Client: The target is the bifunctional (p)ppGpp synthase/hydrolase RelA from Cardinium.

Target sequence: MCYQYRDIRVVQVKLADRLHNMRTLSARKPADQQRIAKETLTFYIPWGKSHKAPPQWLAEMQRICEGIIVKQL

Starting nanobody: QVQLVESGGGLVQPGRSLRLSCAASGYTFDNYPMAWYRQAPGKQRELVASIASDGSAKYADSVKGRFTISRDNGKNTVYLQMNSLKPEDTAVYYCNVPALDYWGQGTQVTVSS

Consultant: All structures and changes in binding here are predictions, not measurements.

Client: Numbering each chain sequentially, the first trial is the binder mutation S53→Y in CDR2. How does it fare?

Consultant: It is predicted to bind far worse. S53 hydrogen-bonds to target E66 through both side chain and backbone, whereas the tyrosine variant finds no reliable pose. A large ring probably cannot fit this close polar contact. The starting design remains the template, our running best.

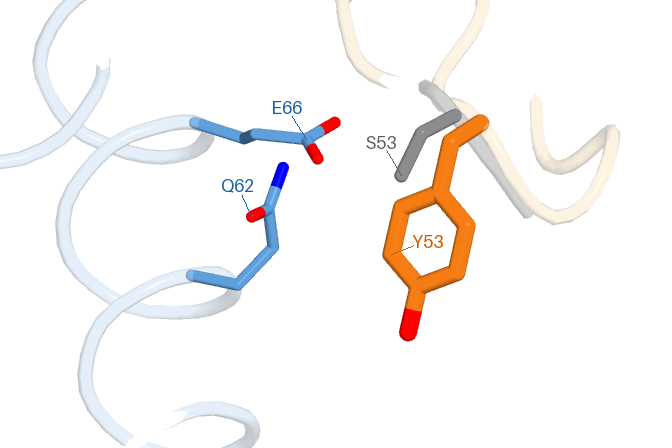
S53→Y overlaid on the earlier pose near target Q62 and E66, with the old side chain gray, the new one orange and target residues blue. The close-ups each come from a single predicted structure, whose polar contacts are dashed; the text goes by what most predictions agree on, which may be fewer bonds.

Client: What about A52→Y, next door?

Consultant: The modelled interface improves. Alanine only grazes target E66, while tyrosine rests against E66 and V70, apparently covering helix surface that a methyl group cannot reach. Y52 joins the template.

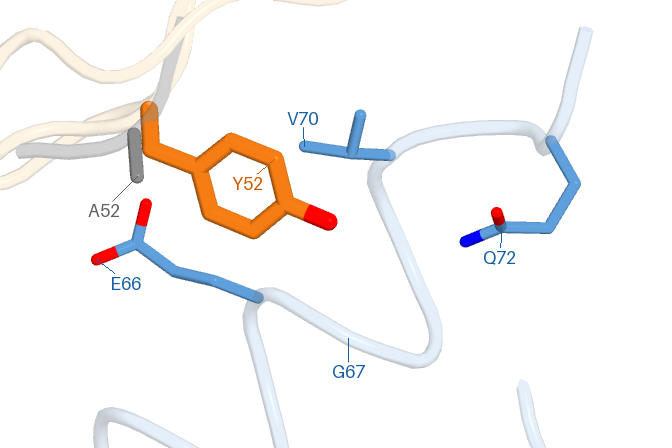
A52→Y beside target E66 and V70.

Client: And P33→S in CDR1 with P98→G in CDR3?

Consultant: The pair comes out far behind in the prediction. S33 still meets target E66 and adds a backbone hydrogen bond to it, but loses proline's contact with V70. G98, like P98, only brushes target K38 and I69. Lost packing and looser loops could both contribute.

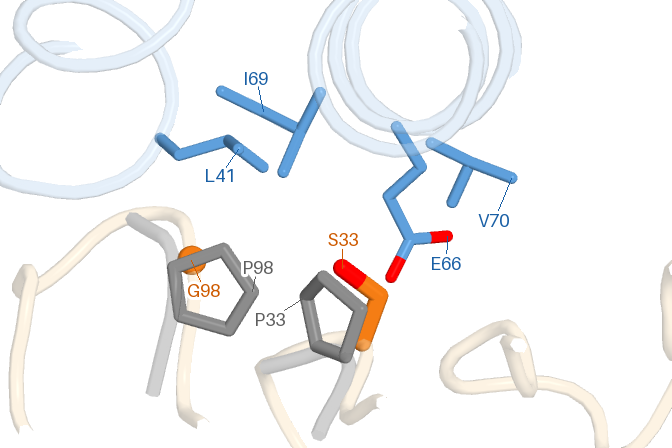
P33→S and P98→G with target E66, I69 and V70.

Client: How does P33→M do alone?

Consultant: It underperforms in silico. Methionine keeps target E66 and V70, reaches I69 and adds a backbone hydrogen bond to E66. Other contacts appear too, although binder A99 leaves target I69. The contacts don't explain the decline; perhaps proline's rigidity matters.

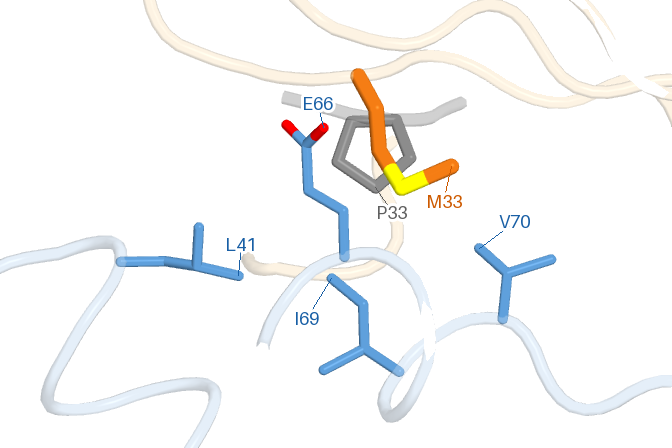
P33→M among target E66, I69 and V70.

Client: What happens with A99→E in CDR3?

Consultant: The modelled interface deteriorates sharply. Alanine sits against target I69, and with glutamate the binder has no dependable placement. Burying a charge beside that hydrophobic residue is probably costly.

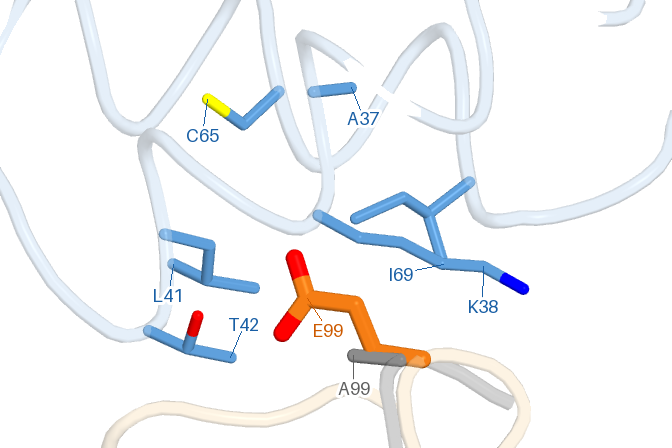
A99→E superimposed on the earlier pose, near target K38, L41 and I69.

Client: Suppose Y32→N in CDR1 is combined with P98→L and A99→L?

Consultant: That variant is predicted to bind much worse. In the template, Y32 lies against target L41 and T42, and A99 against target I69. The variant has no trustworthy pose, so I cannot separate losing the ring from crowding CDR3.

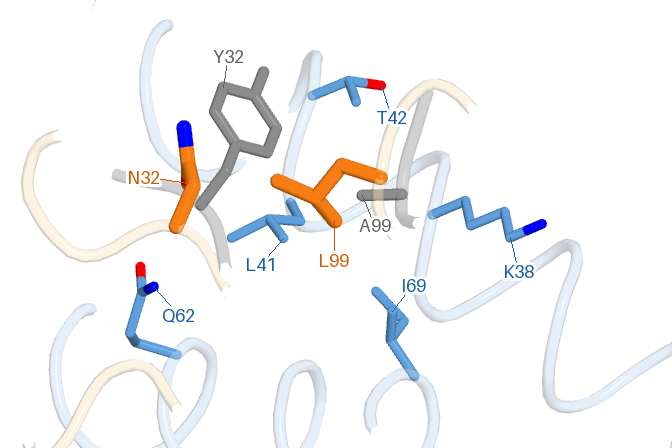
A99→L and Y32→N laid onto the earlier pose, with target L41, T42 and I69.

Client: And Y32→I, Y52→K and A99→P?

Consultant: They come out behind in the prediction. K52 retains contact with target E66 and V70, and P99 with target I69, but I32 loses target L41 and only skims T42. The binder also shifts. Poorer packing at position 32 is plausible, though no mutation is isolated.

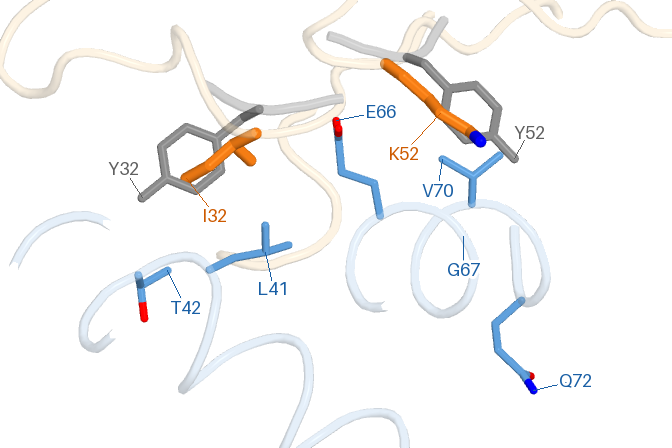
Y52→K and Y32→I with target L41, T42, E66 and V70.

Client: What does S50→K in CDR2 do?

Consultant: It underperforms heavily in silico. Serine lightly touches target V70, and the lysine variant has no convincing pose. There may be too little room for a long, charged side chain.

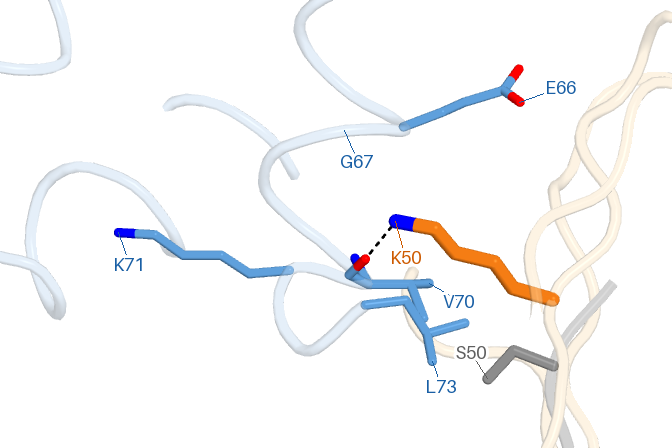
S50→K near target V70, K71 and L73.

Client: How about Y32→D by itself?

Consultant: Predicted binding is far worse. Tyrosine's packing against target L41 and T42 disappears, and aspartate finds no lasting partner, while binder A99 moves from target I69 to L41. This suggests the patch needs nonpolar bulk, which a short carboxylate cannot supply.

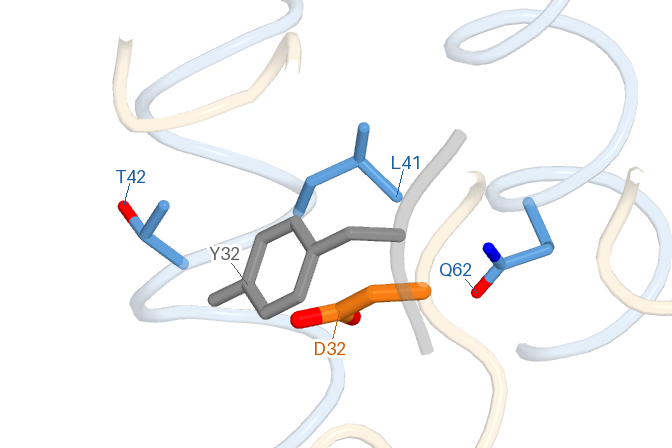
Y32→D beside target L41 and T42.

Client: What of two glutamates, Y52→E and P98→E?

Consultant: Together they fall far behind in the prediction. The ring that covers target E66 and V70 is gone, and no reliable pose emerges. E52 might be repelled by target E66, but this trial cannot distinguish the two mutations.

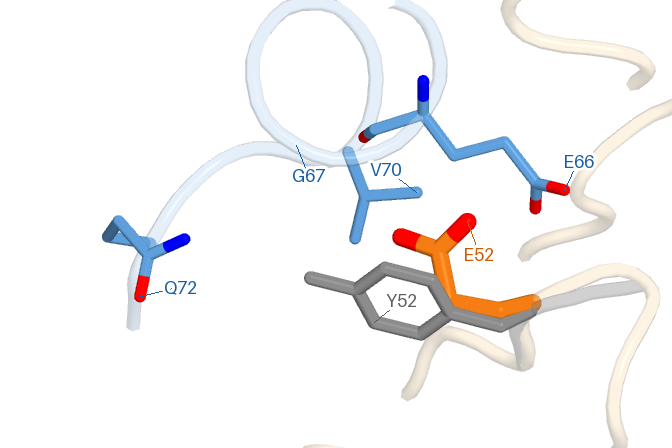
Y52→E placed on the earlier pose, by target E66 and V70.

Client: And Y52→L, S56→R and A99→G?

Consultant: The modelled interface deteriorates greatly. L52 still meets target E66 and V70, R56 in CDR2 merely grazes target R63, and G99 gives up alanine's packing against target I69. The pose shifts too. Smaller side chains at 52 and 99 may seat the binder less well.

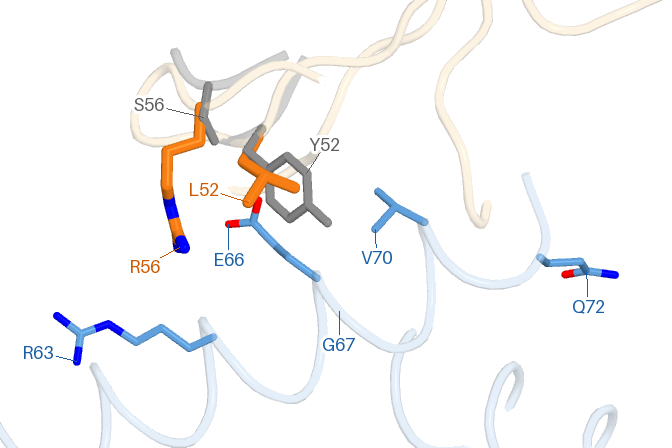
Y52→L and S56→R with target R63, E66 and V70.

Client: What comes of M34→V in CDR1 with P98→E?

Consultant: This pair outperforms the template in silico. Where proline hardly engages the target, E98 forms a salt bridge with its K71, and binder S53 gains a hydrogen bond to target Q62. Neither residue at 34 makes steady contact, so the charge pair is the likelier cause, though V34 could help indirectly. It also casts suspicion on Y52→E in the double-glutamate trial. The template now carries V34, Y52 and E98.

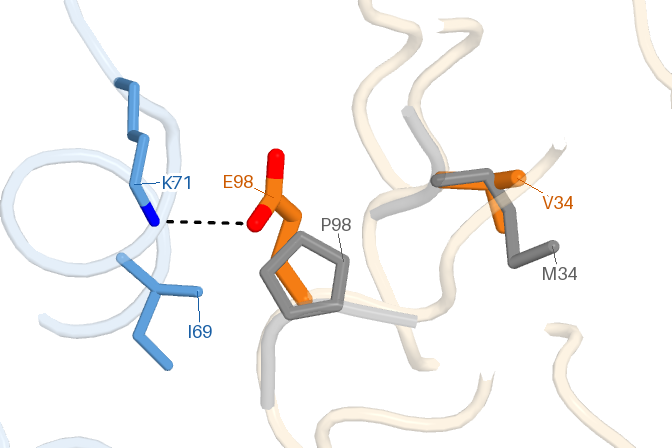
P98→E and M34→V, with target I69 and K71.

Client: How do Y32→L, Y52→L and A99→G compare with that?

Consultant: They are predicted to bind far worse. L32 keeps target L41 but loses T42, L52 keeps target E66 and V70, and G99 scarcely reaches target I69. Despite new contacts elsewhere, the salt bridge from binder E98 breaks, so several losses may add up.

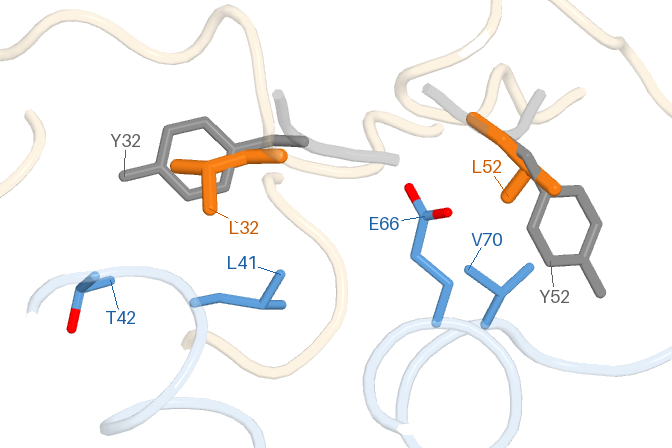
Y52→L and Y32→L against target L41, T42, E66 and V70.

Client: What about N31→E in CDR1, plus Y52→R and E98→R?

Consultant: The set underperforms by a wide margin in silico. E31 turns a hydrogen bond with target K49 into a salt bridge, but R52 loses target V70. R98 gives up the bridge to target K71 and brings positive charge near K38. That repulsion may outweigh its new packing against target I69 and L73, though the other mutations could share the blame.

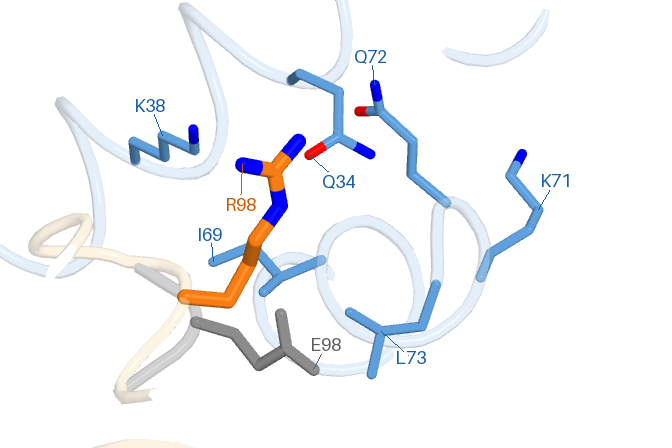
E98→R among target K38, I69, K71 and L73.

Client: And S50→M?

Consultant: It lands far behind in the prediction. Serine's glancing contact with target V70 gives way to an uncertain pose. Since neutral methionine fares like lysine, size looks a likelier problem than charge.

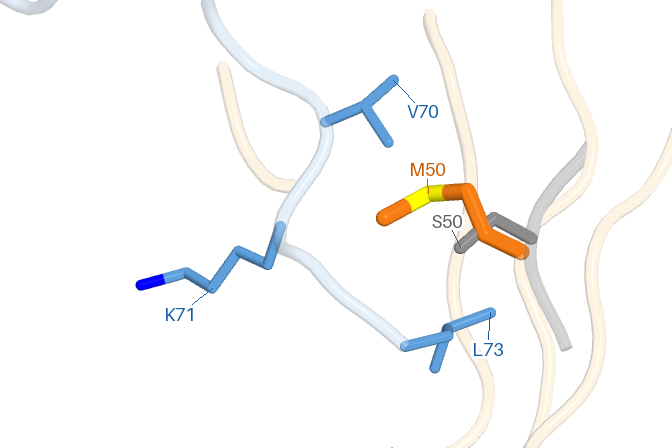
S50→M near target V70, K71 and L73.

Client: What follows from Y52→F with S53→I?

Consultant: The modelled interface deteriorates markedly. F52 covers target E66 and V70 as tyrosine does. I53 keeps the backbone bond to target E66 but cannot make serine's side-chain hydrogen bonds to Q62 and E66, probably the larger cost. Binder N31 and P33 also lose contacts with those residues.

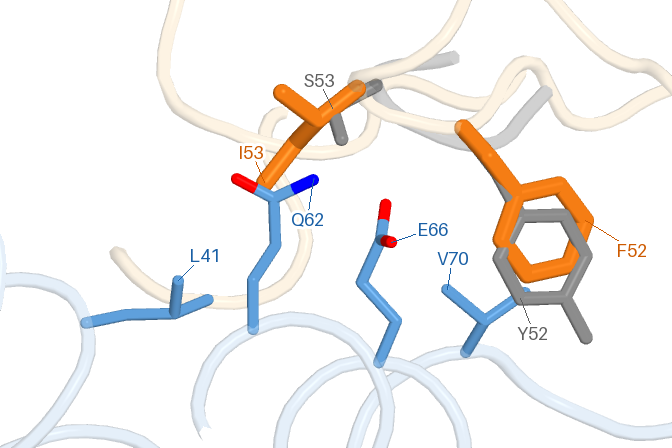
S53→I and Y52→F beside target Q62, E66 and V70.

Client: How about N31→P and Y52→R?

Consultant: This design is predicted to bind worse. P31 preserves the backbone hydrogen bond to target Q62 but loses asparagine's bond to K49, while R52 touches target E66 without covering V70. Either loss could be responsible.

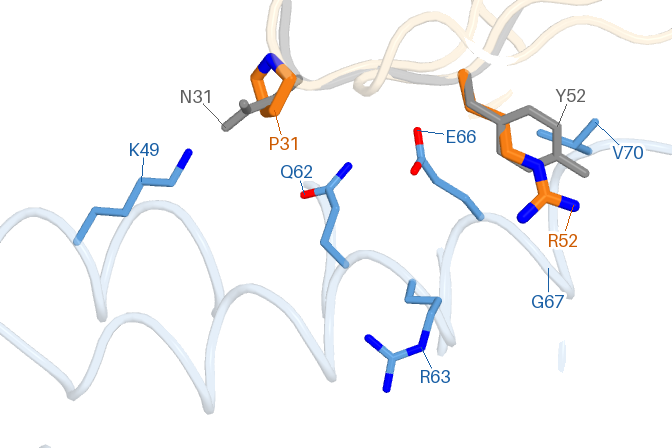
N31→P and Y52→R with target K49, Q62, E66 and V70.

Client: And F29→I and Y32→M in CDR1, with L100→I in CDR3?

Consultant: These come out ahead in the prediction, and all three enter the template. M32 lies against target L41 and T42 as tyrosine does, I29 has no steady target contact, and I100, like leucine, only brushes target T42. Elsewhere, binder N31 gains a hydrogen bond to the backbone of target L41, and E98 a salt bridge to target K38, while A99 leaves target I69. The loops may settle more favorably, but no single mutation can take the credit.

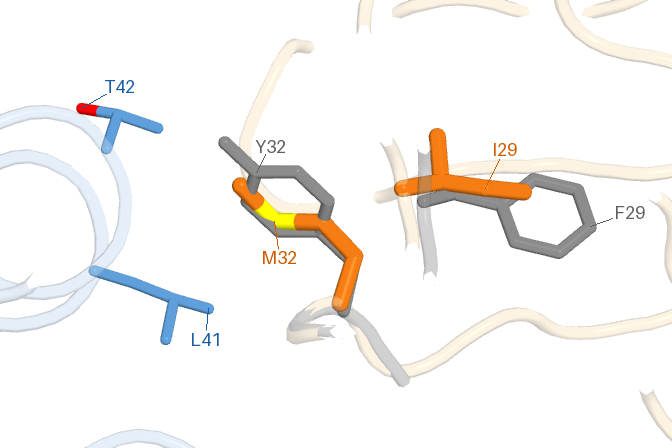
Y32→M and F29→I, with target L41 and T42.

Client: Which design is best overall?

Consultant: That template, which is predicted to bind far better than the start and has a confidently modelled interface. It carries F29→I, Y32→M, M34→V, A52→Y, P98→E and L100→I.

Final sequence: QVQLVESGGGLVQPGRSLRLSCAASGYTIDNMPVAWYRQAPGKQRELVASIYSDGSAKYADSVKGRFTISRDNGKNTVYLQMNSLKPEDTAVYYCNVEAIDYWGQGTQVTVSS

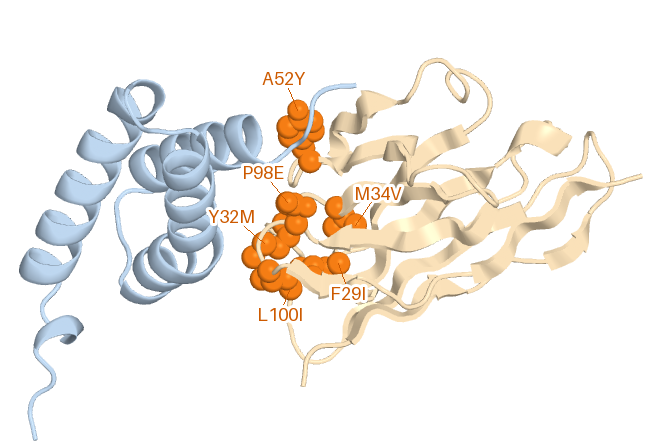
The final complex, with the target pale blue, the binder pale orange and side chains that differ from the start as orange spheres.

Client: So what does this target want from a binder?

Consultant: The predictions favor nonpolar cover over two helical patches. Methionine or tyrosine at binder position 32 spans target L41 and T42, while proline at 33 and tyrosine at 52 cover target E66 and V70. Binder framework residue L47 rests against the target's loop at K71 and L73.

Around that packing, they favor compact polar residues: serine at 53 to hydrogen-bond with target Q62 and E66, and asparagine at 31 for target Q62 and the L41 backbone. An acidic CDR3 suits the nearby lysines, with binder E98 pairing with target K38 and K71, and binder D101 with K38.

They disfavor long side chains at binder position 50, bulk at 53, aspartate at 32, glutamate at 99 and replacing P33. Charge at 52, arginine at 98 and glycine at 99 also look unfavorable, although that evidence comes only from combined mutations.